The target is signal peptidase I from Bacillales.

Target sequence: MHDLTQVMSAVIQRTGKIELPSAGISMYPLIKEGNVSTFLSMQREELKLGDICLFVTDQGALIGHRLYAVKQDGSKELFIFKGDTCYEPDDPVPFTSILGRWSGVRRNNHFQAANHWRSMLLAVLALRVPKWHKVIRWCAVKNERSM

Starting minibinder sequence: MSEEERERRRLEREGLIFTKEQRKFLKKSFLQLYGDVADDREEKEEIFDRLIEEIQEKGELRLPGELTFQNVGEFLVLAFKFAKEVKREREEAR

Predicted complex (target, then binder):
């Protein structure tokens, strides 16, 4: 939906944040199904590899995945995101499609911030260990079946 | 279980009417993000209830199961449009 990007950007810009419930296993084990993530407005200069962002695809899907790469397409930057459990990266998006940066997750009554050492360790593993996504996907599928 | 309760549960499973848990989360989001539609809490909650009733009546959004990024985002788009109209109505009534 073309309105989704415009409206969501306006909402986050006005309040500075948005809280969204997670579904699926794409960011397991950092963010589990049913957890509530907080995304904050941010400037381009604040964004680093390994950050998790909320963005809208050109099909109108709202996705929260990890930034793995930034590439130049002429004068424009394209941002490449991927779910932690996923092999395939998402289609590249421009900065204007990025709505906010993940600041943490609430699990029941506990909040784990993005700058917490556990969150930072998972970012390093995701970025630097090529087979890590296979391991955590296997764990995520096993955990989902046990439920 | 009454026939009415059985029908309500069916509608909830199909996502045609919203569950208590879904409304709780959506209300929190609405109040945090669109609280400027009114001055006091009770009025804001009445406006939220009106929004929910309109969405359900018109079938603008279905919520069959757990809330997701996508369906909460779609709700917030509808809420944005609704909040704009409420503010316009209040300005005209002044």
């Amino acid at each position: 939906m073309h309105d989704l990007t415009q409206v969501m950007s306006a909402v986050i810009q006005r309040t500075g944040k948005i809280e969204l419930p997670s579904a699926g296993i794409s960011m397991y084990p950092l963010i589990k199904e049913g957890n509530v993530s907080t995304f904050l407005s941010m400037q381009r200069e604040e964004l680093k590899l390994g950050d998790i962002c909320l963005f809208v695809t050109d099909q109108g899907a709202l996705i929260g995945h990890r930034l793995y790469a930034v590439k130049q397409d002429g004068s424009k930057e394209l941002f490449i995101f991927k779910g932690d459990t996923c092999y395939e990266p998402d289609d590249p998006v421009p900065f204007t499609s990025i709505l906010g940066r993940w600041s943490g997750v609430r699990r029941n009554n506990h909040f784990q911030a993005a700058n917490h050492w556990r969150s930072m360790l998972l970012a390093v593993l995701a970025l630097r260990v090529p087979k890590w996504h296979k391991v955590i996907r296997w764990c995520a599928v096993k955990n989902e079946r046990s439920m | 279980m009454s026939e009415e309760e059985r029908e309500r549960r069916r509608l909830e499973r199909e996502g045609l009417i919203f569950t208590k848990e879904q409304r709780k989360f959506l209300k929190k989001s609405f109040l945090q993000l669109y609280g400027d539609v009114a001055d006091d809490r009770e009025e804001k909650e009445e406006i939220f209830d009106r929004l929910i009733e309109e969405i359900q009546e018109k079938g603008e959004l279905r919520l069959p199961g757990e809330l997701t990024f996508q369906n909460v985002g779609e709700f917030l788009v509808l809420a944005f449009k609704f909040a704009k109209e409420v503010k316009r109505e209040r300005e005209e009534a002044r």

All structures and outcomes described here were computed with a structural model rather than measured, so they are plausible but unconfirmed.

The first mutant carried K81E, in the binder's fourth helix, and the calculation rated it about level with the starting design. K81 had formed a salt bridge with the target's D3. The glutamate gave that up and hydrogen-bonded to the neighboring target residue, H2. One polar contact may have made up for the other, or the bridge may have mattered little. The starting design remained the running best.

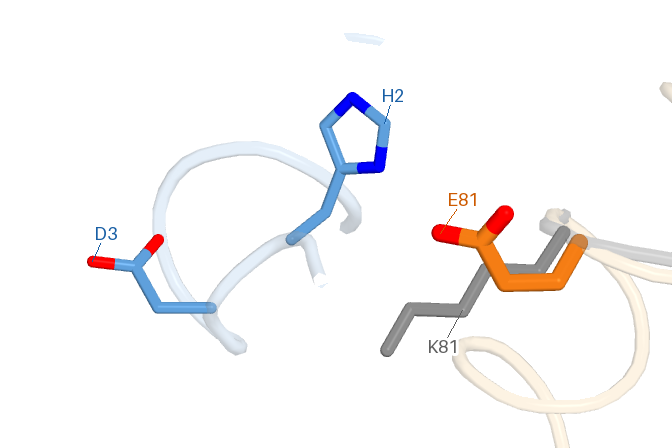
K81E beside the target's H2 and D3, with the old side chain in gray, the new one in orange and target residues in blue. In every panel, a dashed line is a polar contact in that particular model; a bond that most other predictions lack is treated as absent in the text.

V77A, a turn earlier in the same helix, was disfavored by the calculation. The valine had rested against L4 and V7 on a target helix, and the mutant could not be placed on the target with confidence. Alanine lacks valine's branching methyl groups and was probably too short to cover that hydrophobic patch.

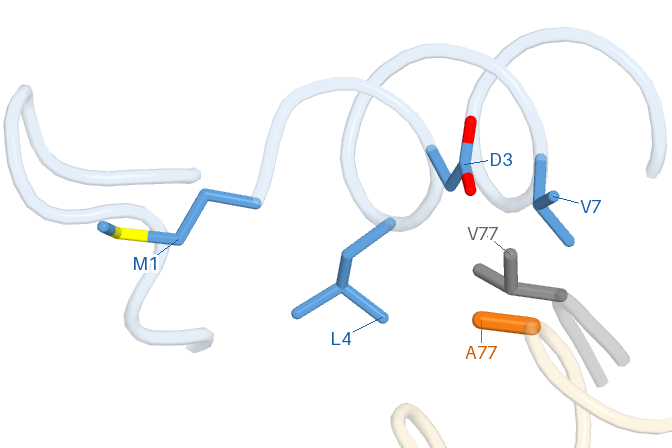
V77A with the target's M1, D3, L4 and V7.

The calculation strongly disfavored F25K, in the binder's second helix. F25 had laid its ring against L20, P21 and V36, a nonpolar surface on the target's strands. No reliable binding arrangement emerged with lysine, whose charged tip would likely be costly to bury there.

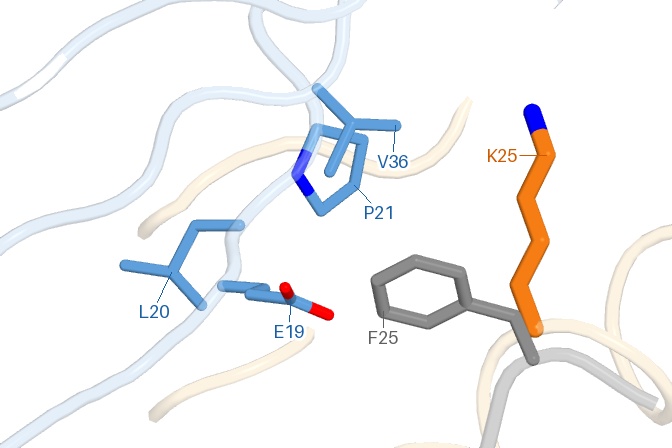
F25K with the target's E19, L20, P21 and V36.

L33S and L76K were made together, and the pair was heavily disfavored. In the second helix, L33 had touched the target's V11, T15 and I18 while its backbone hydrogen-bonded to R14. From the fourth helix, L76 had met the target's M8 and I18. The mutant's position was uncertain. Both mutations put polar groups against a largely hydrophobic surface, but their effects could not be separated.

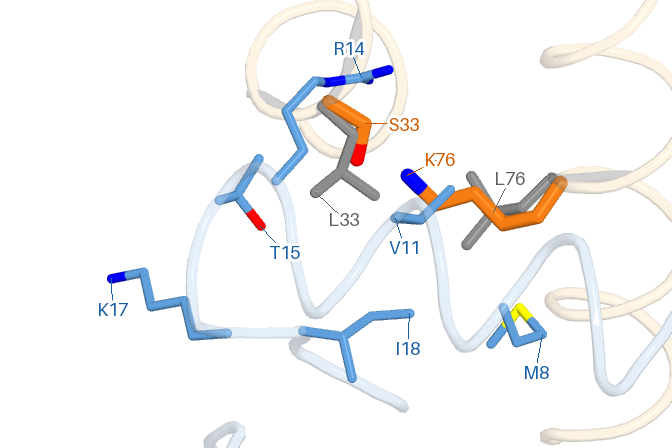
L33S and L76K, laid onto the earlier design's pose, with the target's M8, V11, R14, T15 and I18.

Q70S, near the start of the fourth helix, was disfavored. The glutamine had hydrogen-bonded to the target's backbone at G60 and L62. The model gave no dependable picture of the serine's contacts, though such a short side chain would probably struggle to span the same gap.

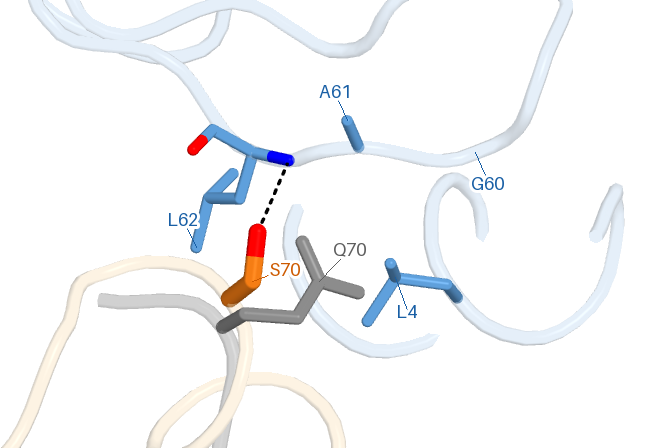
Q70S with the target's L4, G60, A61 and L62.

The next mutant combined F25M with Q70T, and the calculation disfavored it by a wide margin. It had no trustworthy placement on the target. Methionine is hydrophobic but lacks the flat ring that had covered the target's L20, P21 and V36, while threonine lacks glutamine's reach toward G60 and L62. Either shortfall, or both, could have been responsible.

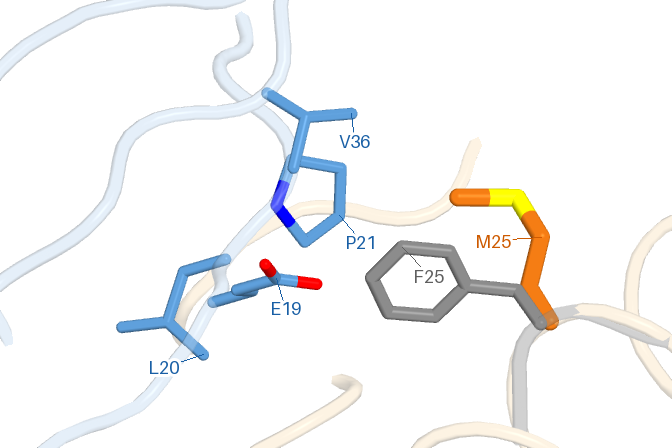
F25M, laid onto the earlier design's pose, with the target's E19, L20, P21 and V36.

L33A was strongly favored by the calculation and became the running best. Alanine kept the contact with the target's V11 and the backbone hydrogen bond to R14, while giving up leucine's contacts with T15 and I18. Lost contacts alone do not explain a gain. Perhaps leucine had crowded this spot, and a small residue well suited to a helix let the surfaces settle together.

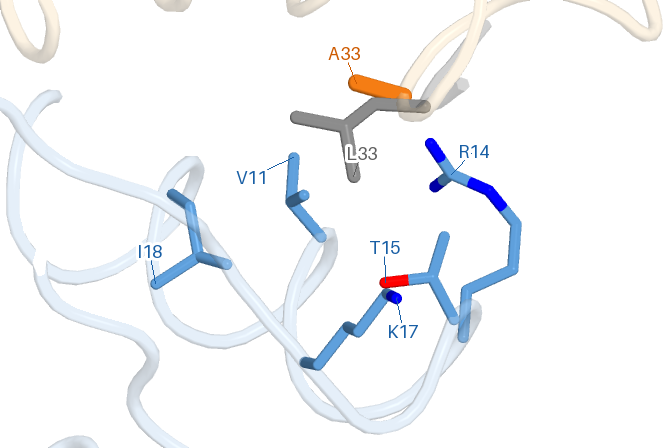
L33A with the target's V11, R14, T15, K17 and I18.

On that new background, Q32W and V72F together were strongly disfavored. Q32 had only grazed the target's T15, K17 and E19, whereas V72 had sat against its L20 and P21. The model could not settle on a complex for the mutant. Both mutations added aromatic bulk, which may have been harder to fit at the already packed position 72.

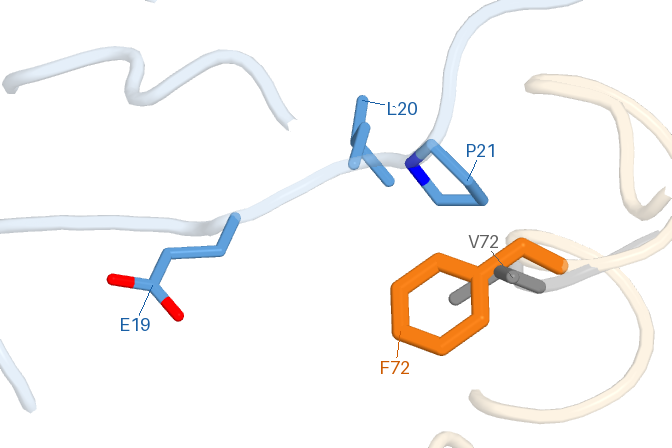
V72F, from the mutant that also carried Q32W, with the target's E19, L20 and P21.

T68W, in the loop leading into the fourth helix, was sharply disfavored too. The threonine had leaned on A23 in a target loop, and with tryptophan the binder's placement became unreliable. The large ring may not have fitted, or may have disturbed the binder's adjacent F69, which was nestled among the target's strands.

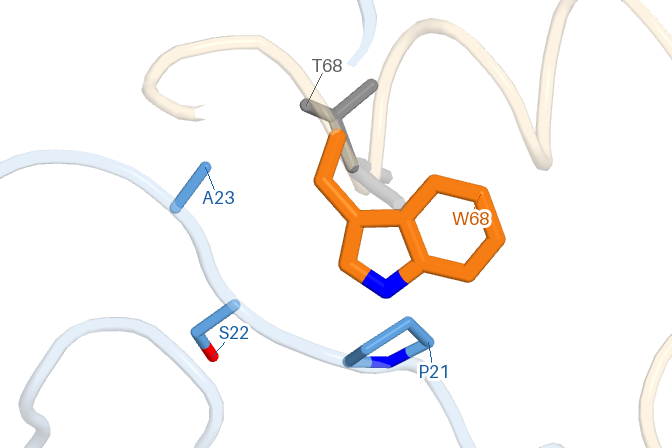
T68W with the target's P21, S22 and A23.

E66R and T68S changed the same loop, and the calculation favored the pair, so both were carried forward. E66 had been close to the target's E33, putting negative charges side by side. Arginine formed a salt bridge with E33 instead, and lay against it and the target's A23 and G34. Serine only brushed the target's P21 and A23. Turning repulsion into attraction is an appealing explanation, although neither mutation was tested alone.

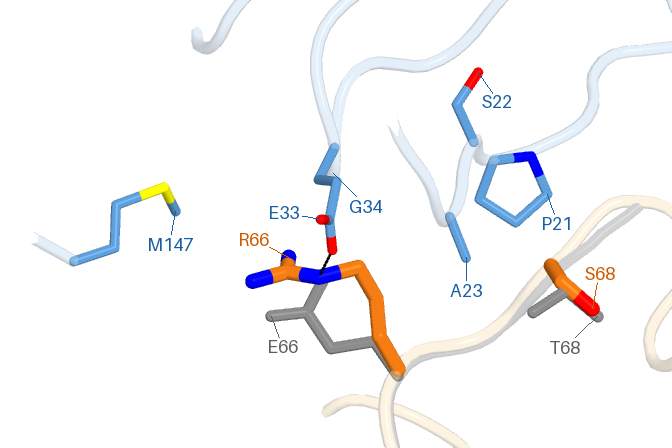
E66R and T68S with the target's P21, A23, E33 and G34.

R66L made little difference to the calculation, and arginine stayed in the running best. Leucine still touched the target's E33 but lost the salt bridge and the contacts with A23 and G34. The bridge therefore seemed dispensable. The earlier gain may have owed more to removing the binder's glutamate, or to T68S.

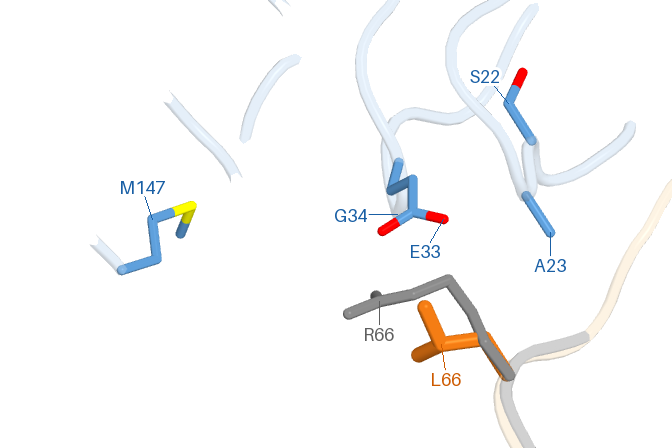
R66L with the target's A23, E33 and G34.

V72F was then tried alone and was heavily disfavored. Phenylalanine kept valine's contacts with the target's L20 and P21 and also reached I18, but the binder's R66 came away from the target's A23. The ring may have wedged the surfaces out of their preferred fit. This result also suggested that V72F could have accounted for the outcome when it was paired with Q32W.

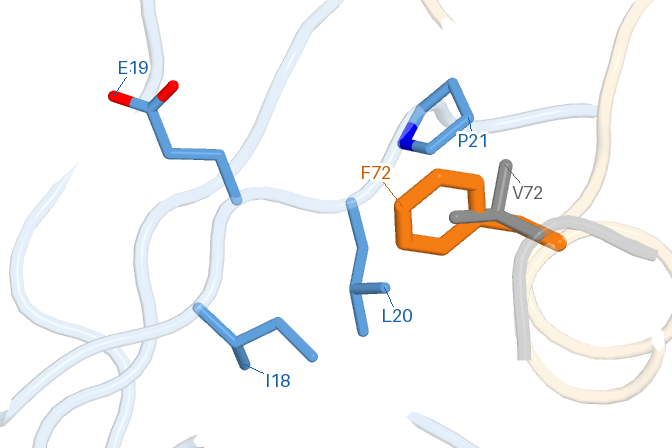
V72F with the target's I18, E19, L20 and P21.

A mutant with Q32E and L76I was neither favored nor disfavored, and was not kept. Isoleucine preserved leucine's contact with the target's M8 and added I18, while E32 brought a negative charge near the target's E19. Elsewhere, the binder's K28 ended up near the similarly charged R106 of the target, and the binder's A33 lost touch with the target's V11. Gains and costs may have cancelled, or all may have been minor.

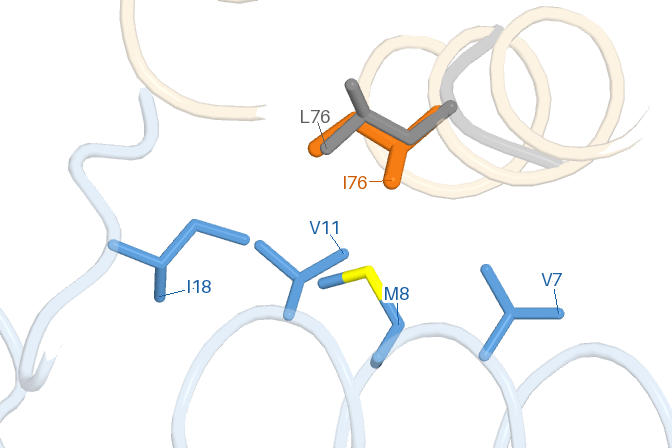
L76I with the target's V7, M8, V11 and I18.

Y34V with F69I also came out about even, leaving the running best unchanged. Y34 had rested on the target's V11, whereas valine merely skimmed R14. F69 had filled a broad site formed by the target's L20, P21, S22, F39, L54, L62, I63 and G64. Isoleucine retained the packing with L20, L54 and L62, along with the hydrogen bond between its own backbone and that of P21.

The binder's R66 also lost its contact with the target's A23, and Q70 lost those with the target's G60 and A61. Meanwhile the binder's F80 gained the target's A10 and V11. That new packing may have offset the losses, but the contacts do not fully explain the tie.

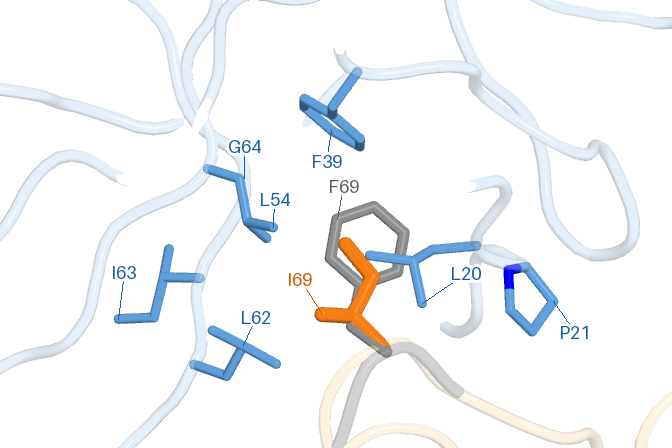
F69I with the target's L20, P21, F39, L54, L62, I63 and G64.

A33Q and F80P came next, and the calculation strongly disfavored them as a pair. Glutamine kept alanine's contacts and added a hydrogen bond to the backbone of the target's K17. F80 had touched the target's V7, but proline found no lasting partner. The binder's Y34 and D36 picked up the target's R14, the latter through a salt bridge. On the other hand, the binder's L76 shifted from the target's M8 to V11, and its V77 and R66 lost the target's L4 and A23, respectively. Proline cannot donate a helical backbone hydrogen bond and may have distorted the fourth helix, though renewed bulk at position 33 could also have hurt.

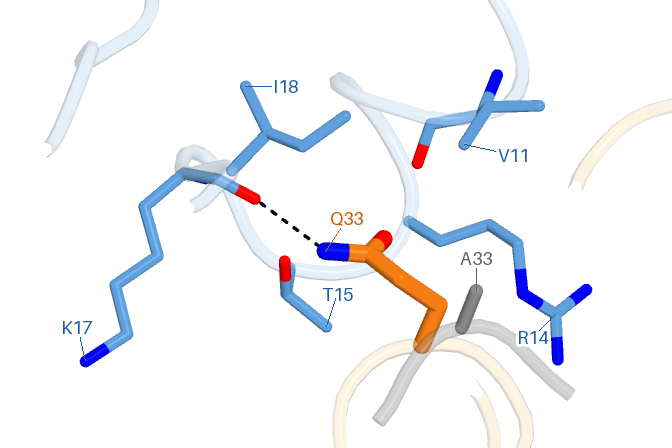
A33Q with the target's V11, R14, T15, K17 and I18.

E74N and F80D, both in the fourth helix, were favored together and entered the running best. Asparagine, like the glutamate before it, made only glancing contact with the target's L4, and aspartate lay against the target's V7 as phenylalanine had. These unchanged contacts do not explain the gain, and neither mutation can be credited separately.

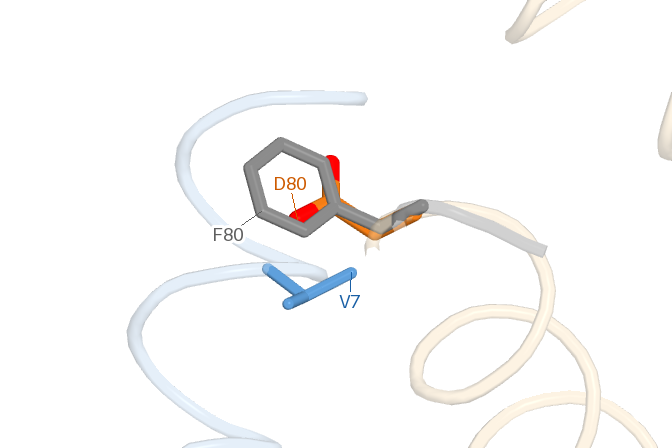
F80D with the target's V7.

Pairing R66P with L76Q gave a mutant that the calculation disfavored. Proline scarcely reached the target's E33, losing arginine's salt bridge and its packing with A23 and G34. Glutamine still met the target's M8, but the binder's Y34 slipped off the target's V11. Since leucine had been tolerated at position 66, a stiffened loop or a polar amide at position 76 seemed a likelier cause than the missing bridge.

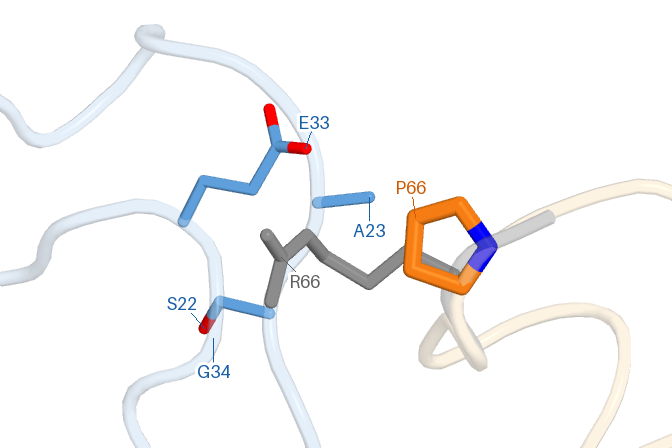
R66P with the target's S22, A23, E33 and G34.

The best design overall carried L33A, E66R, T68S, E74N and F80D. The calculation favored it strongly over the start, and its interface was predicted with confidence.

Final sequence: MSEEERERRRLEREGLIFTKEQRKFLKKSFLQAYGDVADDREEKEEIFDRLIEEIQEKGELRLPGRLSFQNVGNFLVLADKFAKEVKREREEAR

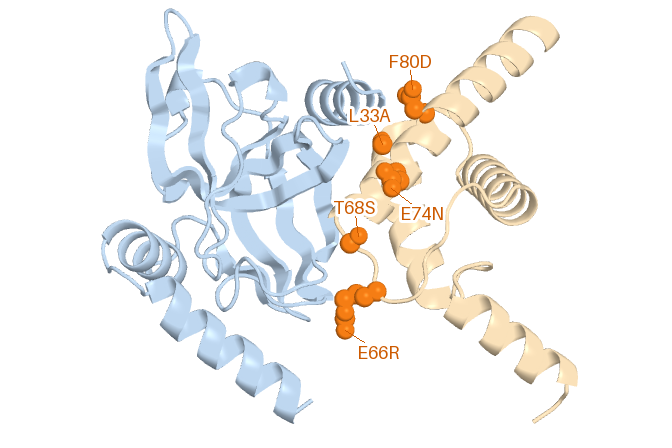
The whole final complex, with the target in pale blue, the binder in pale orange and the side chains that differ from the start as orange spheres.

Against this target, the predictions favor a binder that covers the hydrophobic strand surface around the target's L20 and P21 with well-fitted side chains. In the binder, that means an aromatic F25, a compact V72 and a hydrophobic residue at 69 whose backbone pairs with the target's P21. Phenylalanine made the broader contact at 69, though isoleucine was tolerated alongside Y34V. Next to it, the long polar side chain of Q70 is preferred for reaching the target's backbone at G60 and L62.

Along the target's helix, the predictions favor a small alanine at binder position 33, valine over alanine at 77, and probably leucine or isoleucine at 76. The edges of the interface appear more flexible. Binder position 81 accepted either charge, and N74 with D80 was preferred to the original pair. Facing the target's E33, arginine or leucine at binder position 66 served about equally, with a small serine at 68.

The predictions argue against lysine at binder position 25, large rings at 68 or 72, and shortened side chains at 70 or 77. With less certainty, because the evidence came from paired mutations, they also discourage a negative charge at 66, polar residues at 76, and proline at 66 or 80.